# Mutating an antibody Fv against an MmcQ/YjbR family protein

The target was an MmcQ/YjbR family DNA-binding protein from Alphaproteobacteria.

Target sequence: MTWDEVVALALALPGATRGTSYGRDAVLVRGKMFVVTGKEPDHIVLRAGLDEVEMLIATDPGCFYQTPHYVGWPAVLARLAAADPERIAVLLERAWAGHASAAQRKARGL

Starting Fv, with heavy chain (HC) and light chain (LC) each numbered sequentially: VH: QVQLQESGPGLVKPSETLSLTCTVSGFSISGSALHWVRQAPGKGLEWLGVILDEDMIKYNTPFTSRLTISVDTSKNQFSLKLSSVTAADTAVYYCARTDEDDSDHWGQGTLVTVSS VL: EIVLTQSPDFQSVTPKEKVTITCRASQSVSNFLHWYQQKPDQSPKLLIKHASTLESGIPSRFSGSGSGTDFTLTINSLEAEDAATYYCQQTYRHPYTFGQGTKLEIK

Computed backbone of the complex, before any changes:
Amino acid sequence: MTWDEVVALALALPGATRGTSYGRDAVLVRGKMFVVTGKEPDHIVLRAGLDEVEMLIATDPGCFYQTPHYVGWPAVLARLAAADPERIAVLLERAWAGHASAAQRKARGL
Amino acid sequence: QVQLQESGPGLVKPSETLSLTCTVSGFSISGSALHWVRQAPGKGLEWLGVILDEDMIKYNTPFTSRLTISVDTSKNQFSLKLSSVTAADTAVYYCARTDEDDSDHWGQGTLVTVSS
Amino acid sequence: EIVLTQSPDFQSVTPKEKVTITCRASQSVSNFLHWYQQKPDQSPKLLIKHASTLESGIPSRFSGSGSGTDFTLTINSLEAEDAATYYCQQTYRHPYTFGQGTKLEIK
């Protein structure tokens, strides 16, 4: 999976816009980043609830991880080379929903 | 060379807001965990809070109602505001940064005295 | 909140001897336990990260061990410049917490 594919999936969500977050390529909703490029090539940082982060790492440690920097935070890192696009699309929608307005969530059927 | 420098008033009156700024040079604050820590005279270290991106913030429990941490990326700065201060808030205030490689950098600290 | 309890609170030690400082967490912090040195009128300085990883530029006489709830900082062959206060810190769960500190003095 590539970053351009992640961006395409993310931009399909209502109100999502491409931009930067602290000098990294990102997708935002209402000015809040929900996915951004990681420090490593072809890695991303996704917003996810703490229980979801734990589940993702436990069930697919080849793709999902946290560095010590993110431990205790509602964010998970993903290796795009090991990523399933269908799973990433679901996670992008959840990350977006955490920052979207009620009207935007309703437009998506949430 | 990464440097952090705290700035702000050294004296604050009780019930007012303590306001400090940390200026980071030699590195972008992007991708960093940005911390405020304080140390009352003769006491141990007390972690106040951390910000990761503009909307991932955690505060130490006693401070959740009084403390605001914010970031100004255009100035490469982050700030602390602590409202309704008392003499118990007299301390040396440190800003600190942890990067994604877990390197750790601290400012020199600034003493803030809360007094009438 | 995870409480970190250091032992001892204070220790007076002879140069070139081995020093051991312990940190006990009230619940598991995995390996997210770090050690700081603070000299008078100075900022804290990271010595050991993730229980046992030496920070760049720190002398090899410093080492850390442990996981879960019981952690140890060891200074092999103490030097005069090692007189300082030492703190453990956990970053496993918010809020992050420090131990109460261990002050080392040289005899």

All structures and binding effects here were predicted by a model, and none was measured experimentally.

## HC Asp55 to Thr

The HC Asp55 to Thr variant was predicted to bind about as tightly as the template, meaning the best design so far, here the starting Fv. In CDR-H2, the aspartate had formed a salt bridge with target Arg47. Threonine hydrogen-bonded to that arginine instead and stayed against target Lys32, perhaps an even trade.

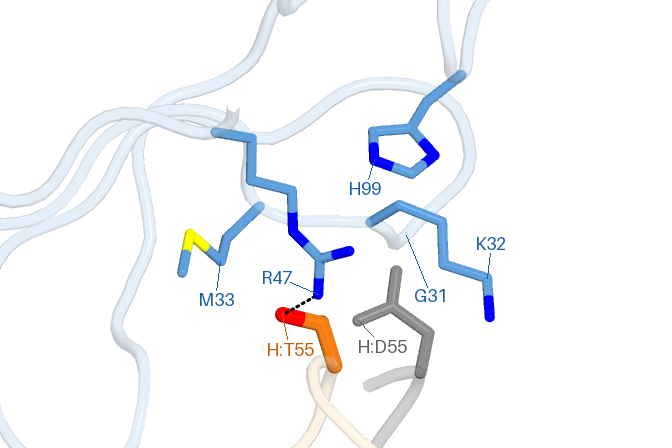
HC Asp55 to Thr, with the old side chain gray, the new one orange, and target residues, including Lys32 and Arg47, blue. Dashes in these pictures mark polar contacts in a single prediction; the text counts only contacts that most of the models share.

## HC Glu100 to Lys

Introduced into the template, HC Glu100 to Lys produced a loss in predicted binding. This CDR-H3 glutamate had rested against target Lys39 and His69. The variant could not be placed reliably, so repulsion between the two lysines was only a plausible explanation.

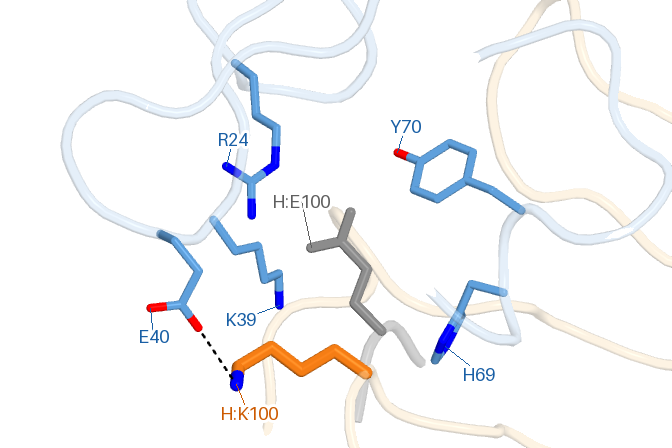
HC Glu100 to Lys, near target Arg24, Lys39 and His69.

## HC Lys58 to Phe

Once HC Lys58 to Phe was introduced, the modelled interaction kept roughly its strength. Both side chains reached from CDR-H2 to target Trp73, and the ring also met target Pro74. Neither that contact nor new hydrogen bonds elsewhere brought a net benefit, and the template stayed.

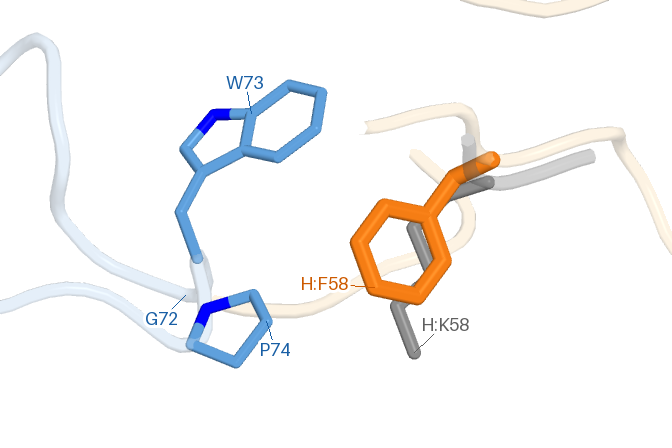
HC Lys58 to Phe, beside target Trp73 and Pro74.

## HC Ala33 to Asn and HC Asp55 to His

Next came the variant carrying HC Ala33 to Asn and HC Asp55 to His, which matched the template in computed binding. In CDR-H1, asparagine hydrogen-bonded to target His69, which alanine had only grazed. The new histidine gave up the salt bridge to target Arg47 for contact with target Met33 and a hydrogen bond to the target Gly31 backbone. Gains and losses may have cancelled.

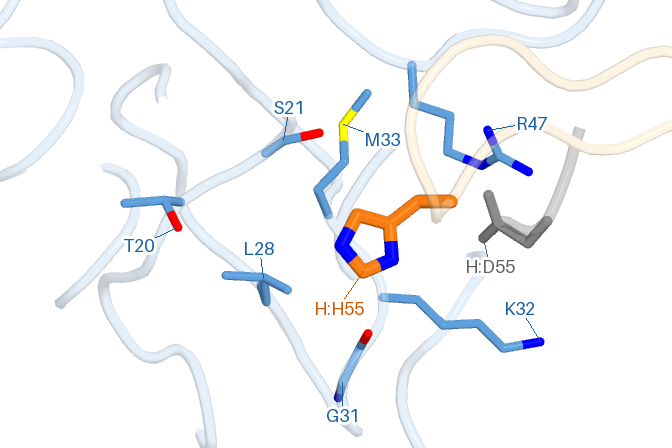
HC Asp55 to His, with target Gly31, Met33 and Arg47.

## HC Ser30 to Gly and HC Asp101 to Glu

Given HC Ser30 to Gly and HC Asp101 to Glu, the Fv was expected to bind no differently. Glycine removed a CDR-H1 hydrogen bond to the target Tyr22 backbone, and neighbouring HC Gly31 lost its bond to target His69. In CDR-H3, aspartate had brushed target Lys39, while glutamate found no lasting partner. These losses did not explain the level result.

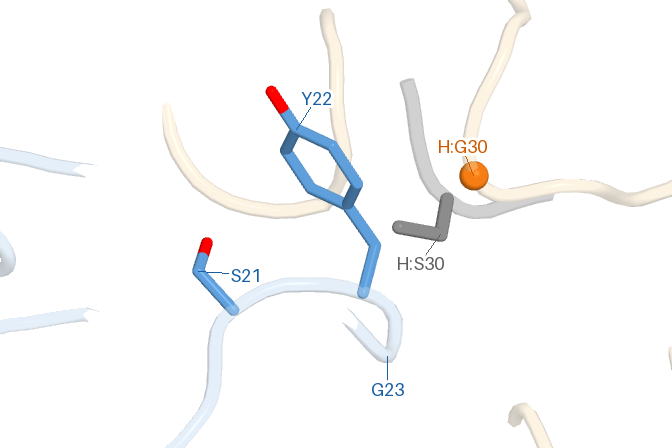
HC Ser30 to Gly, beside target Ser21, Tyr22 and Gly23.

## HC Leu52 to Met

The HC Leu52 to Met variant was predicted to bind more tightly than the template, and replaced it. Both CDR-H2 side chains lay against target His69, Tyr70 and Trp73. The differences appeared elsewhere: HC Ile29 met target Tyr22, and HC Asp99 and HC Asp102 gained hydrogen bonds to target His69. Flexible methionine may have let the surrounding loops settle better.

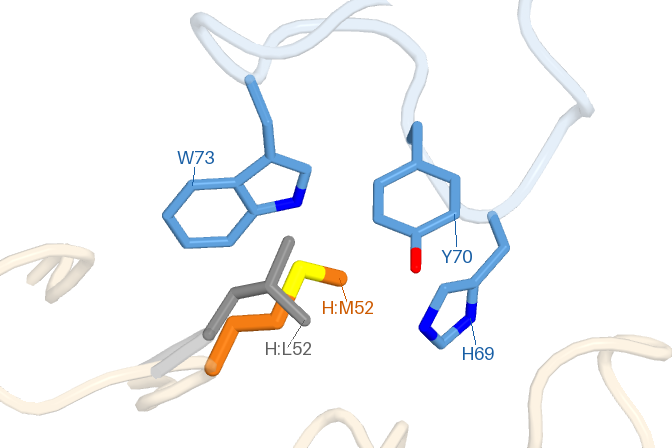
HC Leu52 to Met, among target His69, Tyr70 and Trp73.

## LC Tyr92 to Val

Placed in this new template, LC Tyr92 to Val produced no net change in predicted binding. The CDR-L3 tyrosine had no consistent target contact here, and valine only skimmed target Val71, so there was apparently little to lose.

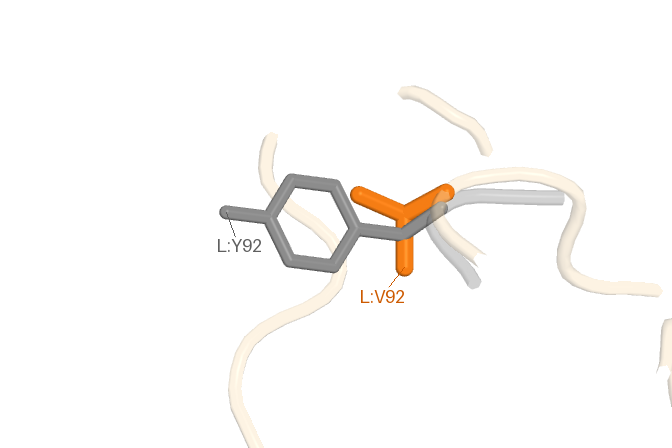
LC Tyr92 to Val, with no target residue near enough to draw.

## HC Ser28 to Trp

With HC Ser28 to Trp in place, computed affinity remained about the same. The CDR-H1 serine had scarcely reached target Tyr22, whereas tryptophan spread across target Thr20, Ser21, Ala26 and Met33. However, HC Ile29, HC Ser30 and HC Thr73 all lost packing against target Tyr22, possibly offsetting the newly covered surface.

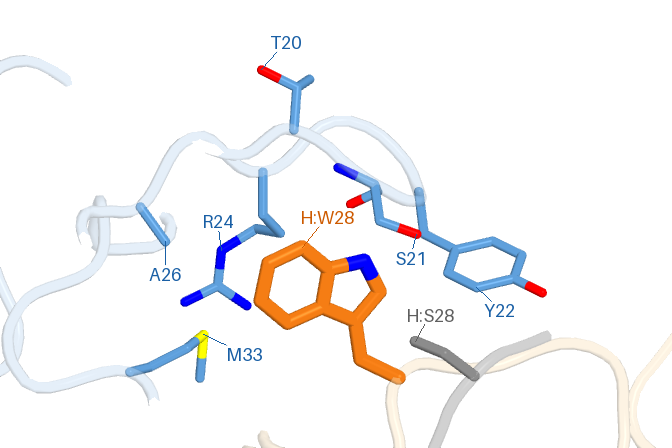
HC Ser28 to Trp, near target Thr20, Ser21, Ala26 and Met33, with the old binder overlaid on the new pose.

## HC Ser28 to Lys and HC Asp99 to Pro

The variant carrying HC Ser28 to Lys and HC Asp99 to Pro fell far short of the template in predicted binding, and yielded no trustworthy structure of the complex. The serine had been marginal, while the aspartate's backbone had hydrogen-bonded to target His69. Proline might have distorted CDR-H3, or the more positive charge might have suited this site poorly. Neither mutation was tested alone.

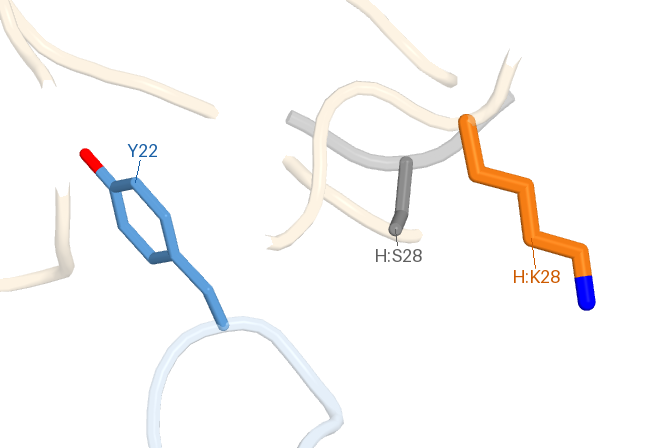
HC Ser28 to Lys, beside target Tyr22.

## HC Asp99 to Thr

Given HC Asp99 to Thr, the Fv was expected to bind much as the template did. Both this position and HC Asp102 lost hydrogen bonds to target His69. Meanwhile, LC Tyr92 reached target Val71 and LC His94 bonded to the target Gly72 backbone, perhaps compensating. The aspartate itself thus seemed dispensable.

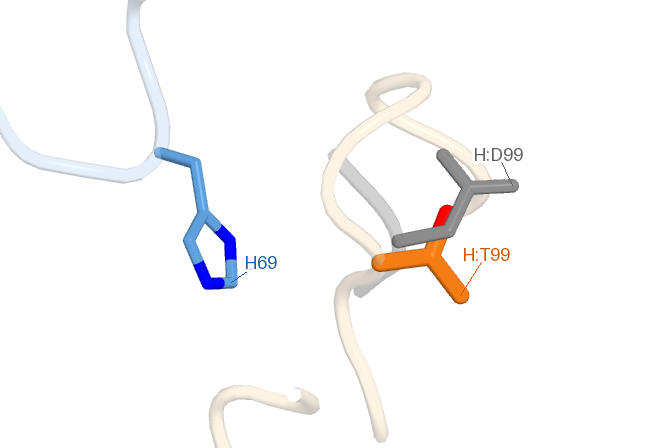
HC Asp99 to Thr, beside target His69.

## HC Ala33 to Leu

The HC Ala33 to Leu variant bound more tightly than the template in the model, and was carried forward. Where alanine had hardly reached target His69, leucine sat against both that ring and target Trp73. Filling this space with a hydrophobic side chain probably outweighed the contacts lost, between HC Met52 and target His69 and around target Tyr22.

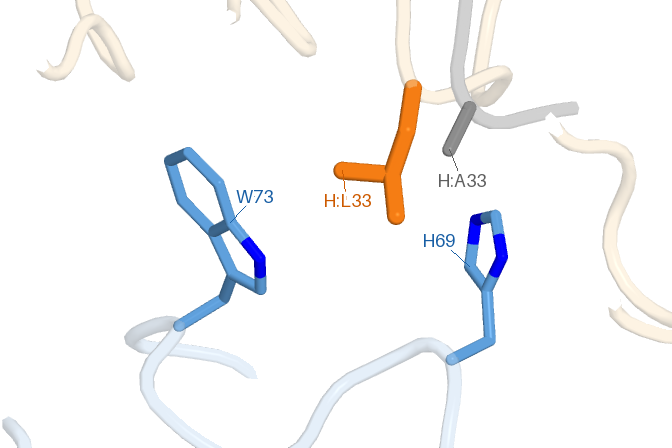
HC Ala33 to Leu, with target His69 and Trp73.

## HC Glu100 to Tyr

Introduced into that template, HC Glu100 to Tyr lowered predicted binding. By now the glutamate formed a salt bridge with target Arg24 and a hydrogen bond with target Tyr70. Tyrosine lay against target Lys39, His69 and Tyr70 but made neither polar link. Together with the lysine variant, this suggested that the negative charge mattered.

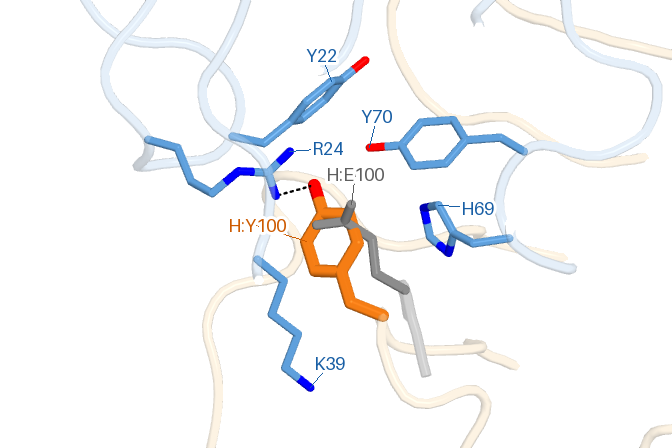
HC Glu100 to Tyr, among target Arg24, Lys39, His69 and Tyr70.

## HC Ser30 to Leu

Once HC Ser30 to Leu was introduced, modelled binding held about level. The position exchanged its hydrogen bond and packing at target Tyr22 for contact with target Arg24 and Val36, including a backbone hydrogen bond to the arginine. Elsewhere, HC Asp53 lost a hydrogen bond to target Tyr22 and HC Glu54 a salt bridge to target Lys32, which may have absorbed any gain.

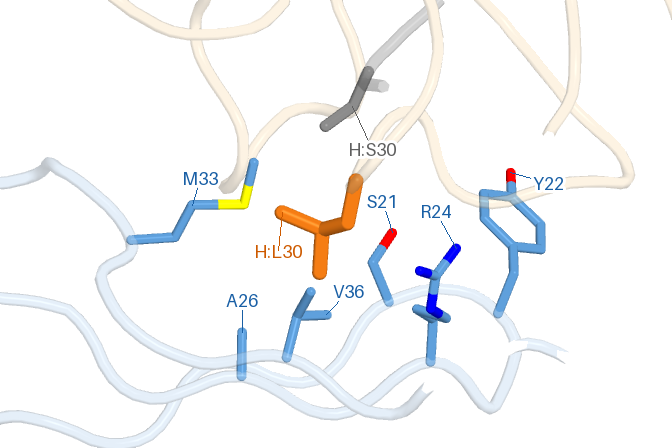
HC Ser30 to Leu, near target Tyr22, Arg24 and Val36.

## HC Met56 to Trp

The variant carrying HC Met56 to Trp roughly equalled the template in computed binding. Methionine in CDR-H2 already covered target Arg47, Trp73 and Pro74. Tryptophan kept those contacts and extended to target Ala75, but the extra bulk apparently added little.

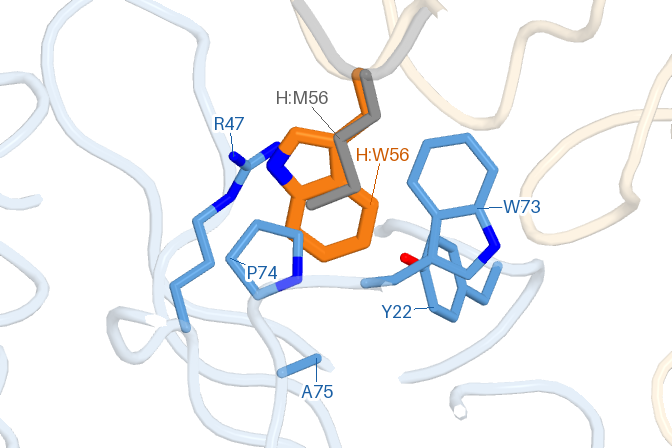
HC Met56 to Trp, with target Arg47, Trp73, Pro74 and Ala75.

## HC Ser30 to Tyr and HC Met52 to Leu

Given HC Ser30 to Tyr and HC Met52 to Leu, the Fv was expected to bind far better, and it became the template. Where serine had engaged target Tyr22, tyrosine covered target Ser21, Ala26, Met33 and Val36, and its backbone hydrogen-bonded to target Arg24. HC Gly26 and HC Ser28 gained hydrogen bonds to target Tyr22 and Ser21, respectively.

The restored leucine touched target Tyr70 and Trp73, just as methionine had. The contacts therefore suggested that a broad ring suited the largely nonpolar patch around target Met33, although the two mutations' contributions were not separated.

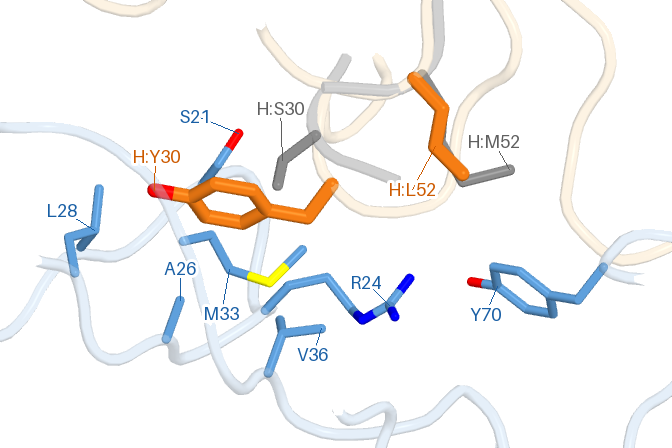
HC Ser30 to Tyr and HC Met52 to Leu, near target Ser21, Met33, Val36 and Tyr70, with the old binder overlaid on the new pose.

## HC Met56 to Tyr and HC Asp101 to Lys

The variant with HC Met56 to Tyr and HC Asp101 to Lys was predicted to bind far less tightly than the template, and its position on the target was uncertain. The methionine had covered target Arg47, Trp73 and Pro74, and the aspartate had formed a salt bridge with target Lys39. Since HC position 56 had tolerated tryptophan, charge reversal was the likelier cause, though unproven.

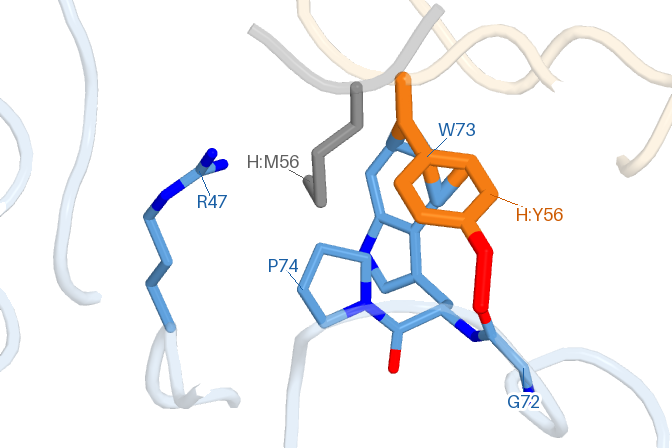
HC Met56 to Tyr, beside target Arg47, Trp73 and Pro74.

## What the predictions favored

The best design carried HC Ser30 to Tyr and HC Ala33 to Leu, with HC Leu52 as at the start. Its predicted binding far exceeded that of the starting Fv, and its interface was modelled with confidence.

Final sequence: VH: QVQLQESGPGLVKPSETLSLTCTVSGFSIYGSLLHWVRQAPGKGLEWLGVILDEDMIKYNTPFTSRLTISVDTSKNQFSLKLSSVTAADTAVYYCARTDEDDSDHWGQGTLVTVSS VL: EIVLTQSPDFQSVTPKEKVTITCRASQSVSNFLHWYQQKPDQSPKLLIKHASTLESGIPSRFSGSGSGTDFTLTINSLEAEDAATYYCQQTYRHPYTFGQGTKLEIK

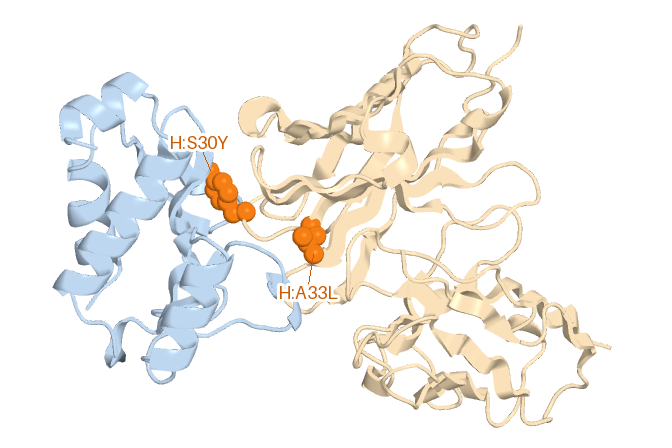
The final complex, with the target pale blue, the binder pale orange, and side chains differing from the start as orange spheres.

The heavy chain carried most of the interface. The predictions favored tyrosine at HC position 30, over target Ala26, Met33 and Val36, at least when paired with HC Leu52. Around target His69, Tyr70 and Trp73, they favored medium-sized hydrophobic side chains: leucine at HC position 33, and leucine or methionine at HC position 52, depending on the surrounding residues.

They also favored acidic residues facing the target's basic ones, with HC Glu100 opposite target Arg24 and, less certainly, HC Asp101 opposite target Lys39. HC Asp53 and HC Asp55 paired with target Arg47 and Lys32, although HC position 55 had tolerated threonine.

Aromatic side chains at HC positions 28, 56 and 58 added contacts without improving predicted binding. The changes to avoid lay in CDR-H3: lysine or tyrosine at HC position 100 and, on evidence from paired mutations only, lysine at HC position 101 or proline at HC position 99.